Interviewer: The target is a Roadblock/LAMTOR2 domain-containing protein from Neisseriaceae.

Its sequence: MTRPILEGFLNQLHDNTPNLLASTIVSVDGIALAWLLSRHINPDCVGGMSAALLSLGSRAAKELECGRLKQVVVEGDDGFTVLVQAGEQTVLVTTASAQAKLGLILVNTRDTVKQIRQLGQY

The starting binder: MSSRSSSRRRRRMRRVVEELTEDLRDLAKRNLRHLRERGREGSVEQVRKLFESILKLLENIEKRIDEQ

This is the structural model for those sequences.
């Protein structure tokens, strides 16, 4: 029932964000709830990987005294992936090309997270 | 620096790695169960291998801590 609403948020995010390649909304247990991904990419693998990264990031933030984890950024030679906590139980995962401006990605993903939080279920 | 200070750092690091390993094992169990329940059986082996590779990295870190 809620998946079409979440897909709508992802479509809007992609429409407003140059160089955004992919996005997925994932539960904290790694279950993909909605996604816009290339056909060869398995959303279940994105979900599992994202949950593992958040678990590792949360432990690192605690150990390094950074407090509660807000986001994880993974940057490679050809692009980057940003994981932003959307609510108590969800995460917005975005992948962008190397030409993307990280600052714009962060602003737009945080706006999308606000929309997800307003549903009150995520 | 004192050997007591070095021992405390090793014990803290071991505990952090142990808790992280336990969290990831629990996460993997929940995730794979959820995939099966949602009819995503075709993804289970691929996702299991992803979790196993991460857990193996943590095992190697634990061994390096124990080796001093």

The structures and binding effects described here, however plausible, are computed predictions, not measurements.

Will tyrosine in place of the binder's Leu20, with histidine in place of Phe51, let it engage the target more strongly?

Designer: No, less strongly, by prediction. Leu20, on the first helix, rests against the target's Leu56 and Arg59, and Phe51, on the second, covers its Gly48. The variant has no reliable placement, so neither edit can be singled out. The starting binder remains the parent sequence.

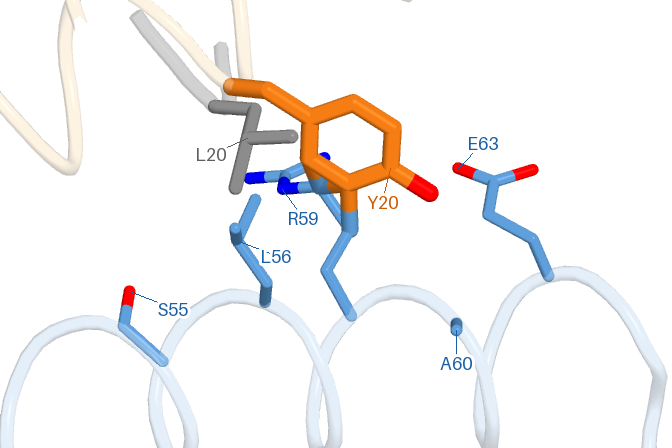
Tyrosine (orange) in place of Leu20 (gray), with target residues including Leu56 and Arg59 in blue. The close-ups each come from a single predicted structure, whose polar contacts are dashed; the text follows the consensus of the predictions, so the two can differ.

Interviewer: Does lysine in place of Arg40, with tryptophan in place of Phe51, weaken or strengthen the binder's grip?

Designer: Neither, the predicted grip is essentially unchanged. Tryptophan reaches the target's Ala52 as well as Gly48, but lysine only grazes target Asp44, where arginine makes a salt bridge. The binder's Asp23 also loses its bridge to target Arg59. Gains and losses may cancel, and neither edit is kept.

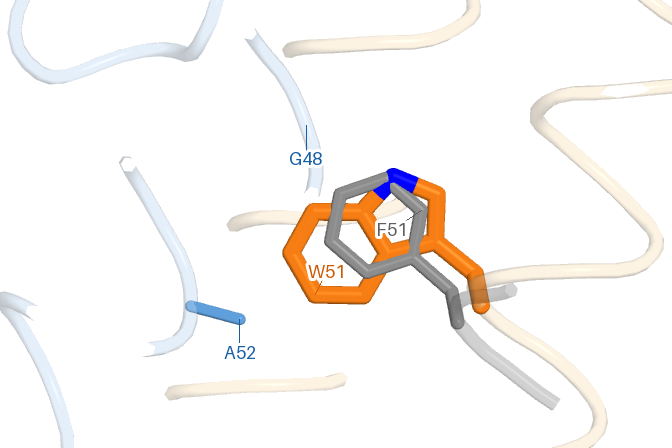
Tryptophan in place of Phe51, beside target Gly48 and Ala52.

Interviewer: Do tryptophan in place of Glu19 and histidine in place of Leu24 weaken binding?

Designer: No, modelled binding looks unaffected. Tryptophan trades a salt bridge with the target's Arg59 for packing against Arg59 and Glu63. Histidine keeps leucine's contacts with target Ala52 and Leu56 and hydrogen-bonds to the Ala52 backbone, without evident net benefit. The parent sequence stands.

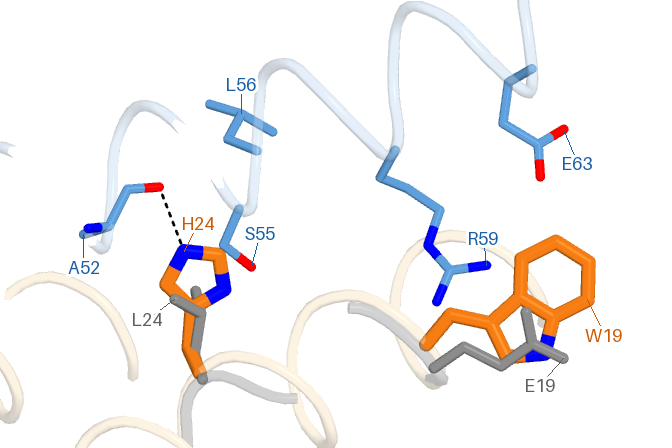
Histidine in place of Leu24 and tryptophan in place of Glu19, near target Ala52, Leu56, Arg59 and Glu63.

Interviewer: Will methionine in place of Leu20 make the binder engage more strongly?

Designer: Yes, more strongly in the prediction. Methionine keeps the contacts with the target's Leu56 and Arg59 and reaches Ala60, while the binder's Leu50 gains contact with target Gly48. A longer, flexible nonpolar chain probably follows this target helix better. This becomes the parent sequence.

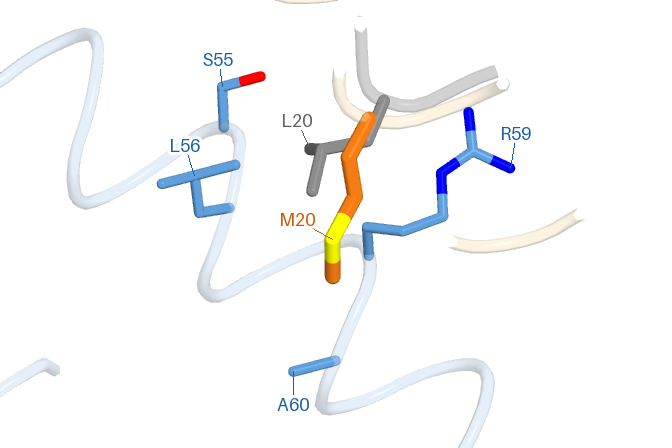
Methionine in place of Leu20, beside target Leu56, Arg59 and Ala60.

Interviewer: The next step puts phenylalanine in place of Ser43 and histidine in place of Leu58. Is the grip weaker or stronger?

Designer: Far weaker, as computed, with no dependable bound arrangement. Ser43 hydrogen-bonds to the target's Asn42 and Asp44, which a phenyl ring cannot do, whereas Leu58 only brushes its Leu56. That suggests losing serine is costly, though the edits are not separated. Both are dropped.

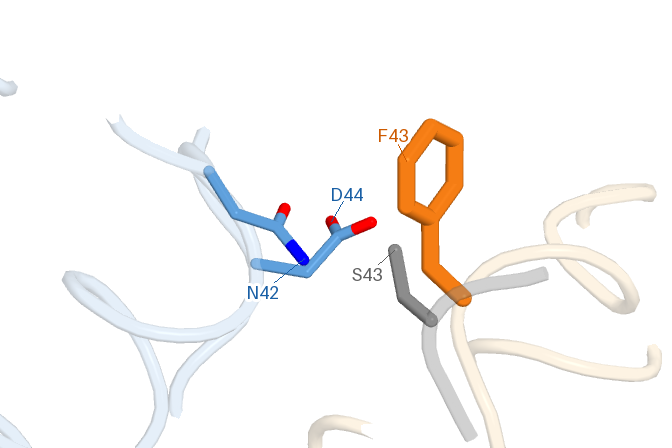
Phenylalanine in place of Ser43, near target Asn42 and Asp44.

Interviewer: Does isoleucine in place of both Leu24 and Leu50 weaken binding?

Designer: No, it is predicted to strengthen it. Position 24, touching only the target's Ala52 in this parent sequence, now also meets Leu56. Position 50 keeps target Met49 and exchanges Gly48 for Cys45, and the binder's Leu27 gains target Ala52. Branching nearer the backbone may fit this surface more closely. Both edits carry forward.

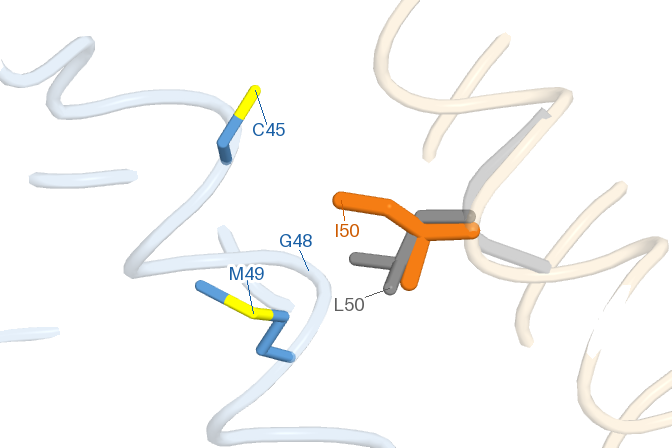
Isoleucine in place of Leu50, beside target Cys45, Gly48 and Met49.

Interviewer: Will aspartate in place of Met20 and tyrosine in place of Asp23 give stronger engagement?

Designer: No, predicted engagement is much weaker, and the binder's position becomes uncertain. Aspartate puts a charge where methionine lies against the target's Leu56, and tyrosine removes the charge paired with its Arg59. Either could be responsible, and neither stays.

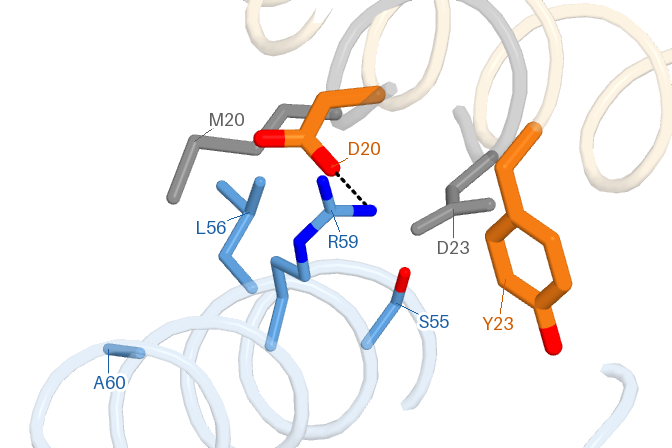
Aspartate in place of Met20 and tyrosine in place of Asp23, near target Leu56 and Arg59.

Interviewer: Do tryptophan in place of Leu27 and tyrosine in place of Arg40 loosen or tighten the grip?

Designer: They loosen it greatly in the model, leaving no trustworthy docking. Leu27 nestles against the target's Asp29, Ala51 and Ala52, where tryptophan may be too bulky, and tyrosine cannot reproduce arginine's salt bridge to target Asp44. The parent sequence is unchanged.

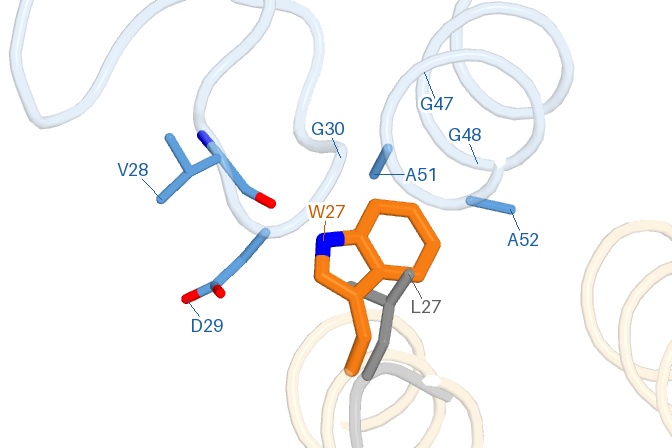
Tryptophan in place of Leu27, overlaid on the parent sequence's pose, near target Asp29, Ala51 and Ala52.

Interviewer: Do phenylalanine in place of Leu35 and leucine in place of Ile54 weaken binding?

Designer: Yes, predicted binding falls sharply. Phenylalanine retains contact with the target's Ile31 and Asp44, and position 54 goes from skimming target Leu56 to resting on it. But the binder's Arg30, Arg38 and Phe51 lose their packing against target Asp29, Ile31 and Gly48 respectively. The new shapes may shift the helices, and both edits are discarded.

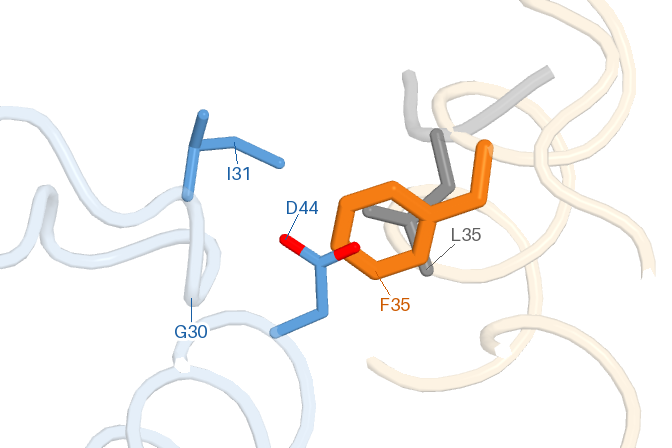
Phenylalanine in place of Leu35, beside target Ile31 and Asp44.

Interviewer: Will asparagine in place of Met20 and glutamate in place of Leu27 help the binder engage?

Designer: No, it is expected to engage far less strongly, with no clear placement. Two nonpolar contacts turn polar, one at the target's Leu56 and the other beside its Asp29, which could repel glutamate. Neither edit is retained.

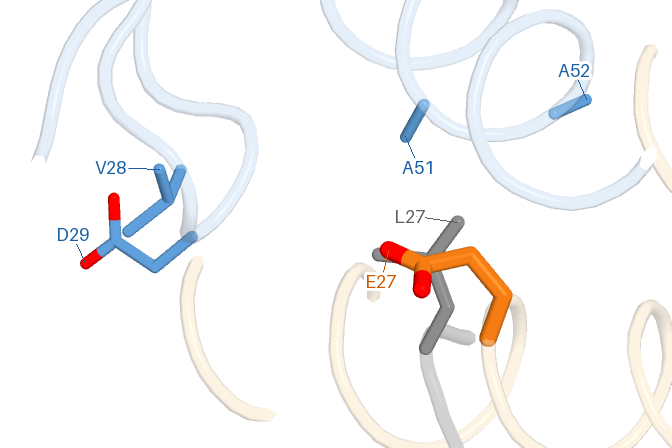
Glutamate in place of Leu27, near target Asp29, Ala51 and Ala52.

Interviewer: What happens to the grip with tyrosine in place of Asp23, glutamine in place of Asn31 and isoleucine in place of Ser43?

Designer: The computed grip is much weaker, and no convincing complex emerges. In the parent sequence, Asp23 pairs with target Arg59, Asn31 hydrogen-bonds to the backbone of target Asp29 and Gly30, and Ser43 bonds to target Asn42 and Asp44. Such polar contacts depend on chemistry and reach, but their separate importance is unresolved. All three edits are dropped.

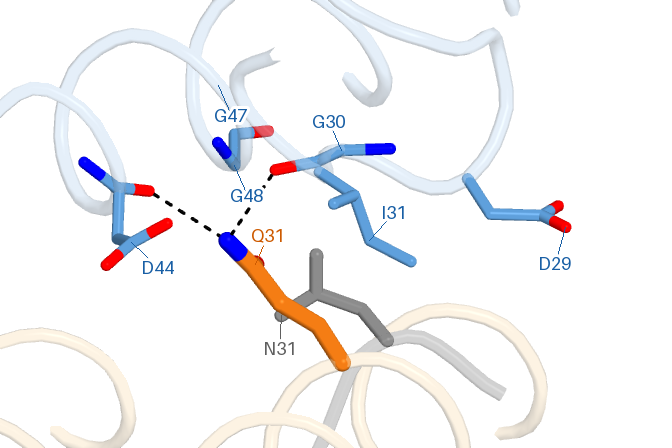
Glutamine in place of Asn31, near target Asp29, Gly30 and Ile31.

Interviewer: Do proline in place of Ser5 and leucine in place of His34 weaken binding?

Designer: No, they strengthen it in the prediction. Position 5 makes no lasting target contact either way. Leucine, like histidine, lies against the target's loop at Asp29 and Ile31, and may suit the nonpolar Ile31 better. The binder's Arg40 gains packing against target Asp44, while its Arg30 loses packing against target Asp29. Both edits enter the parent sequence and share the credit.

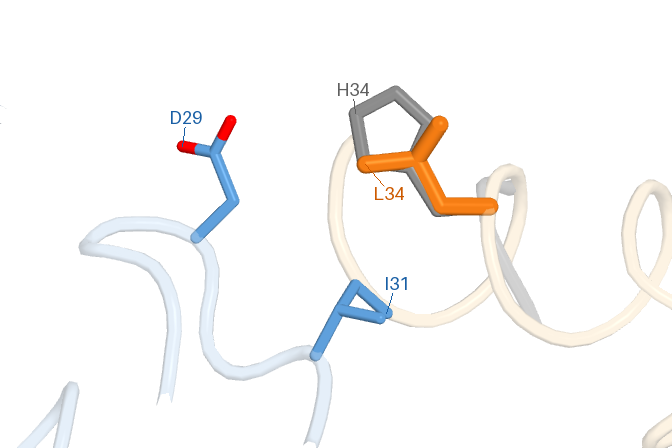
Leucine in place of His34, beside target Asp29 and Ile31.

Interviewer: Will leucine in place of Arg9, alanine in place of Glu19 and valine in place of Ile54 let it engage more strongly?

Designer: Yes, more strongly, as modelled, although the contacts don't explain why. Alanine still touches the target's Arg59 but gives up the salt bridge. Position 9 has no stable contact, and position 54 still only skims target Ala52 and Leu56. All three carry forward.

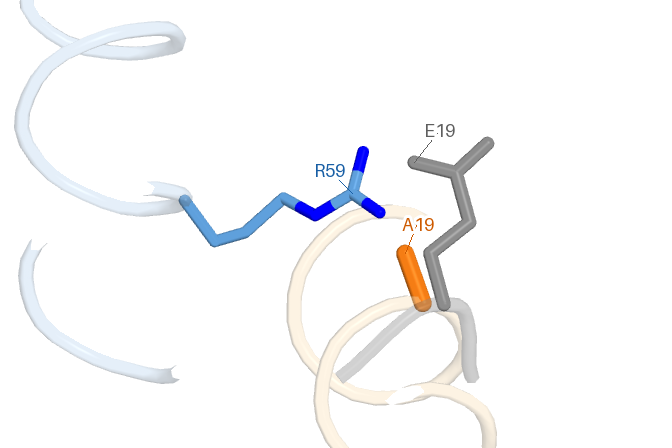
Alanine in place of Glu19, beside target Arg59.

Interviewer: Does serine in place of the binder's Met1 weaken or strengthen the grip?

Designer: Neither, the expected grip is about the same. Neither residue at this end of the chain holds a contact with the target. The edit is not kept.

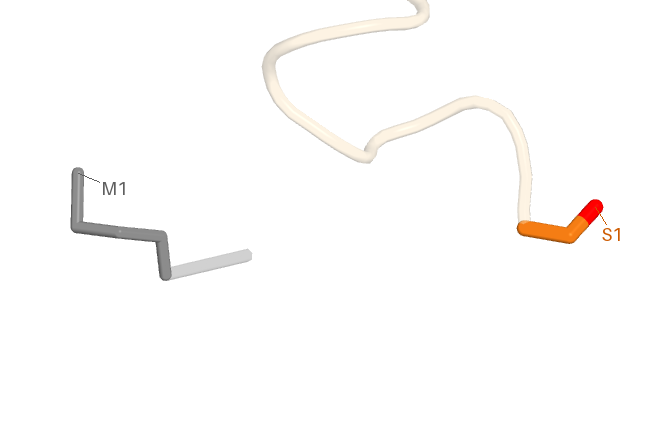
Serine in place of Met1, with the old binder overlaid on the new pose and no target residue nearby.

Interviewer: Does glutamine in place of both Val16 and Ala19 weaken binding?

Designer: Yes, it is predicted to. The positions still lie against the target's Glu63 and Arg59 respectively, and Gln16 even adds a hydrogen bond to that glutamate. Perhaps the bond fails to repay stripping water from larger polar side chains. The parent sequence stays.

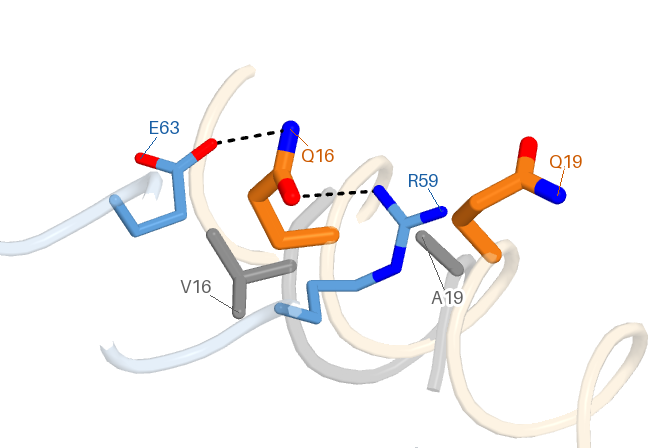
Glutamine in place of Val16 and Ala19, beside target Arg59 and Glu63.

Interviewer: Will leucine in place of Glu18 and lysine in place of Glu62 make the binder engage more strongly?

Designer: No, about as strongly, by prediction. These positions, one on each helix, have no consistent target contact before or after, and neither edit is adopted.

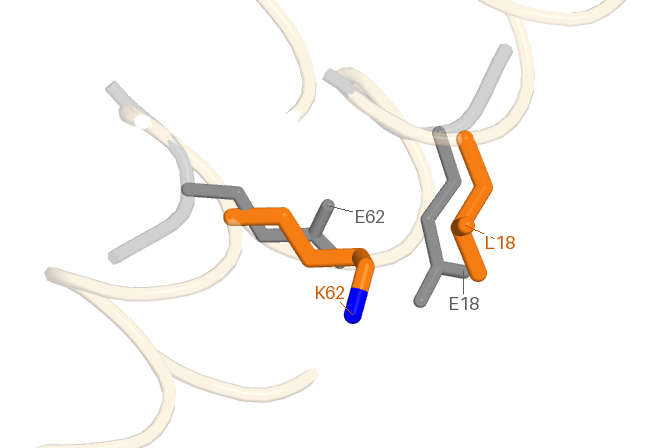
Leucine in place of Glu18 and lysine in place of Glu62, with no target residue nearby.

Interviewer: Which design comes out best overall?

Designer: The current parent sequence, predicted to bind far better than the start, with a confidently modelled interface: MSSRPSSRLRRRMRRVVEAMTEDIRDLAKRNLRLLRERGREGSVEQVRKIFESVLKLLENIEKRIDEQ

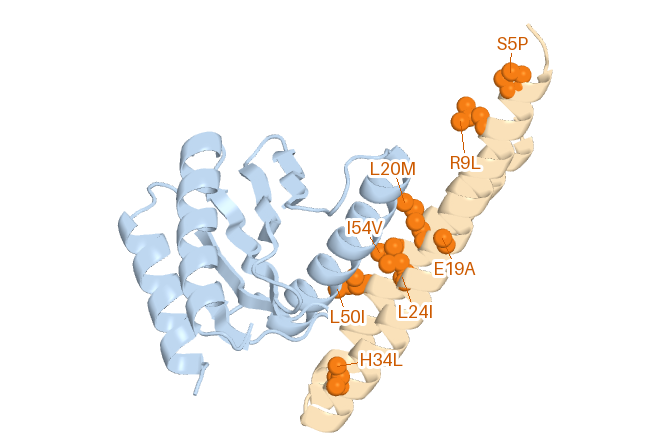
The final complex, with the target pale blue, the binder pale orange and side chains changed from the start as orange spheres.

Interviewer: What does this target want from a binder?

Designer: The predictions favor closely fitting nonpolar side chains along the target's helical surface from Cys45 to Ala60, supplied by the binder's Met20, Ile24, Leu27, Val47, Ile50 and Phe51. The binder's Leu34 and Leu35 cover target Ile31, and its small Val16 and Ala19 fare better than a glutamine pair.

Polar contacts surround these. The binder's Arg12, Asp23, Arg30 and Arg40 pair with target Glu63, Arg59, Asp29 and Asp44 respectively. Its Asn31 bonds to the target's loop backbone, and its Ser43 and Gln46 to target Asn42.

The predictions argue against polar residues at binder positions 20 and 27, aromatic bulk at 20, 27 and 35, and replacing Asp23, Asn31 or Ser43 with larger residues, though each warning comes from combined edits. They favor preserving the fit of the whole surface over simply adding a hydrogen bond or a bigger side chain.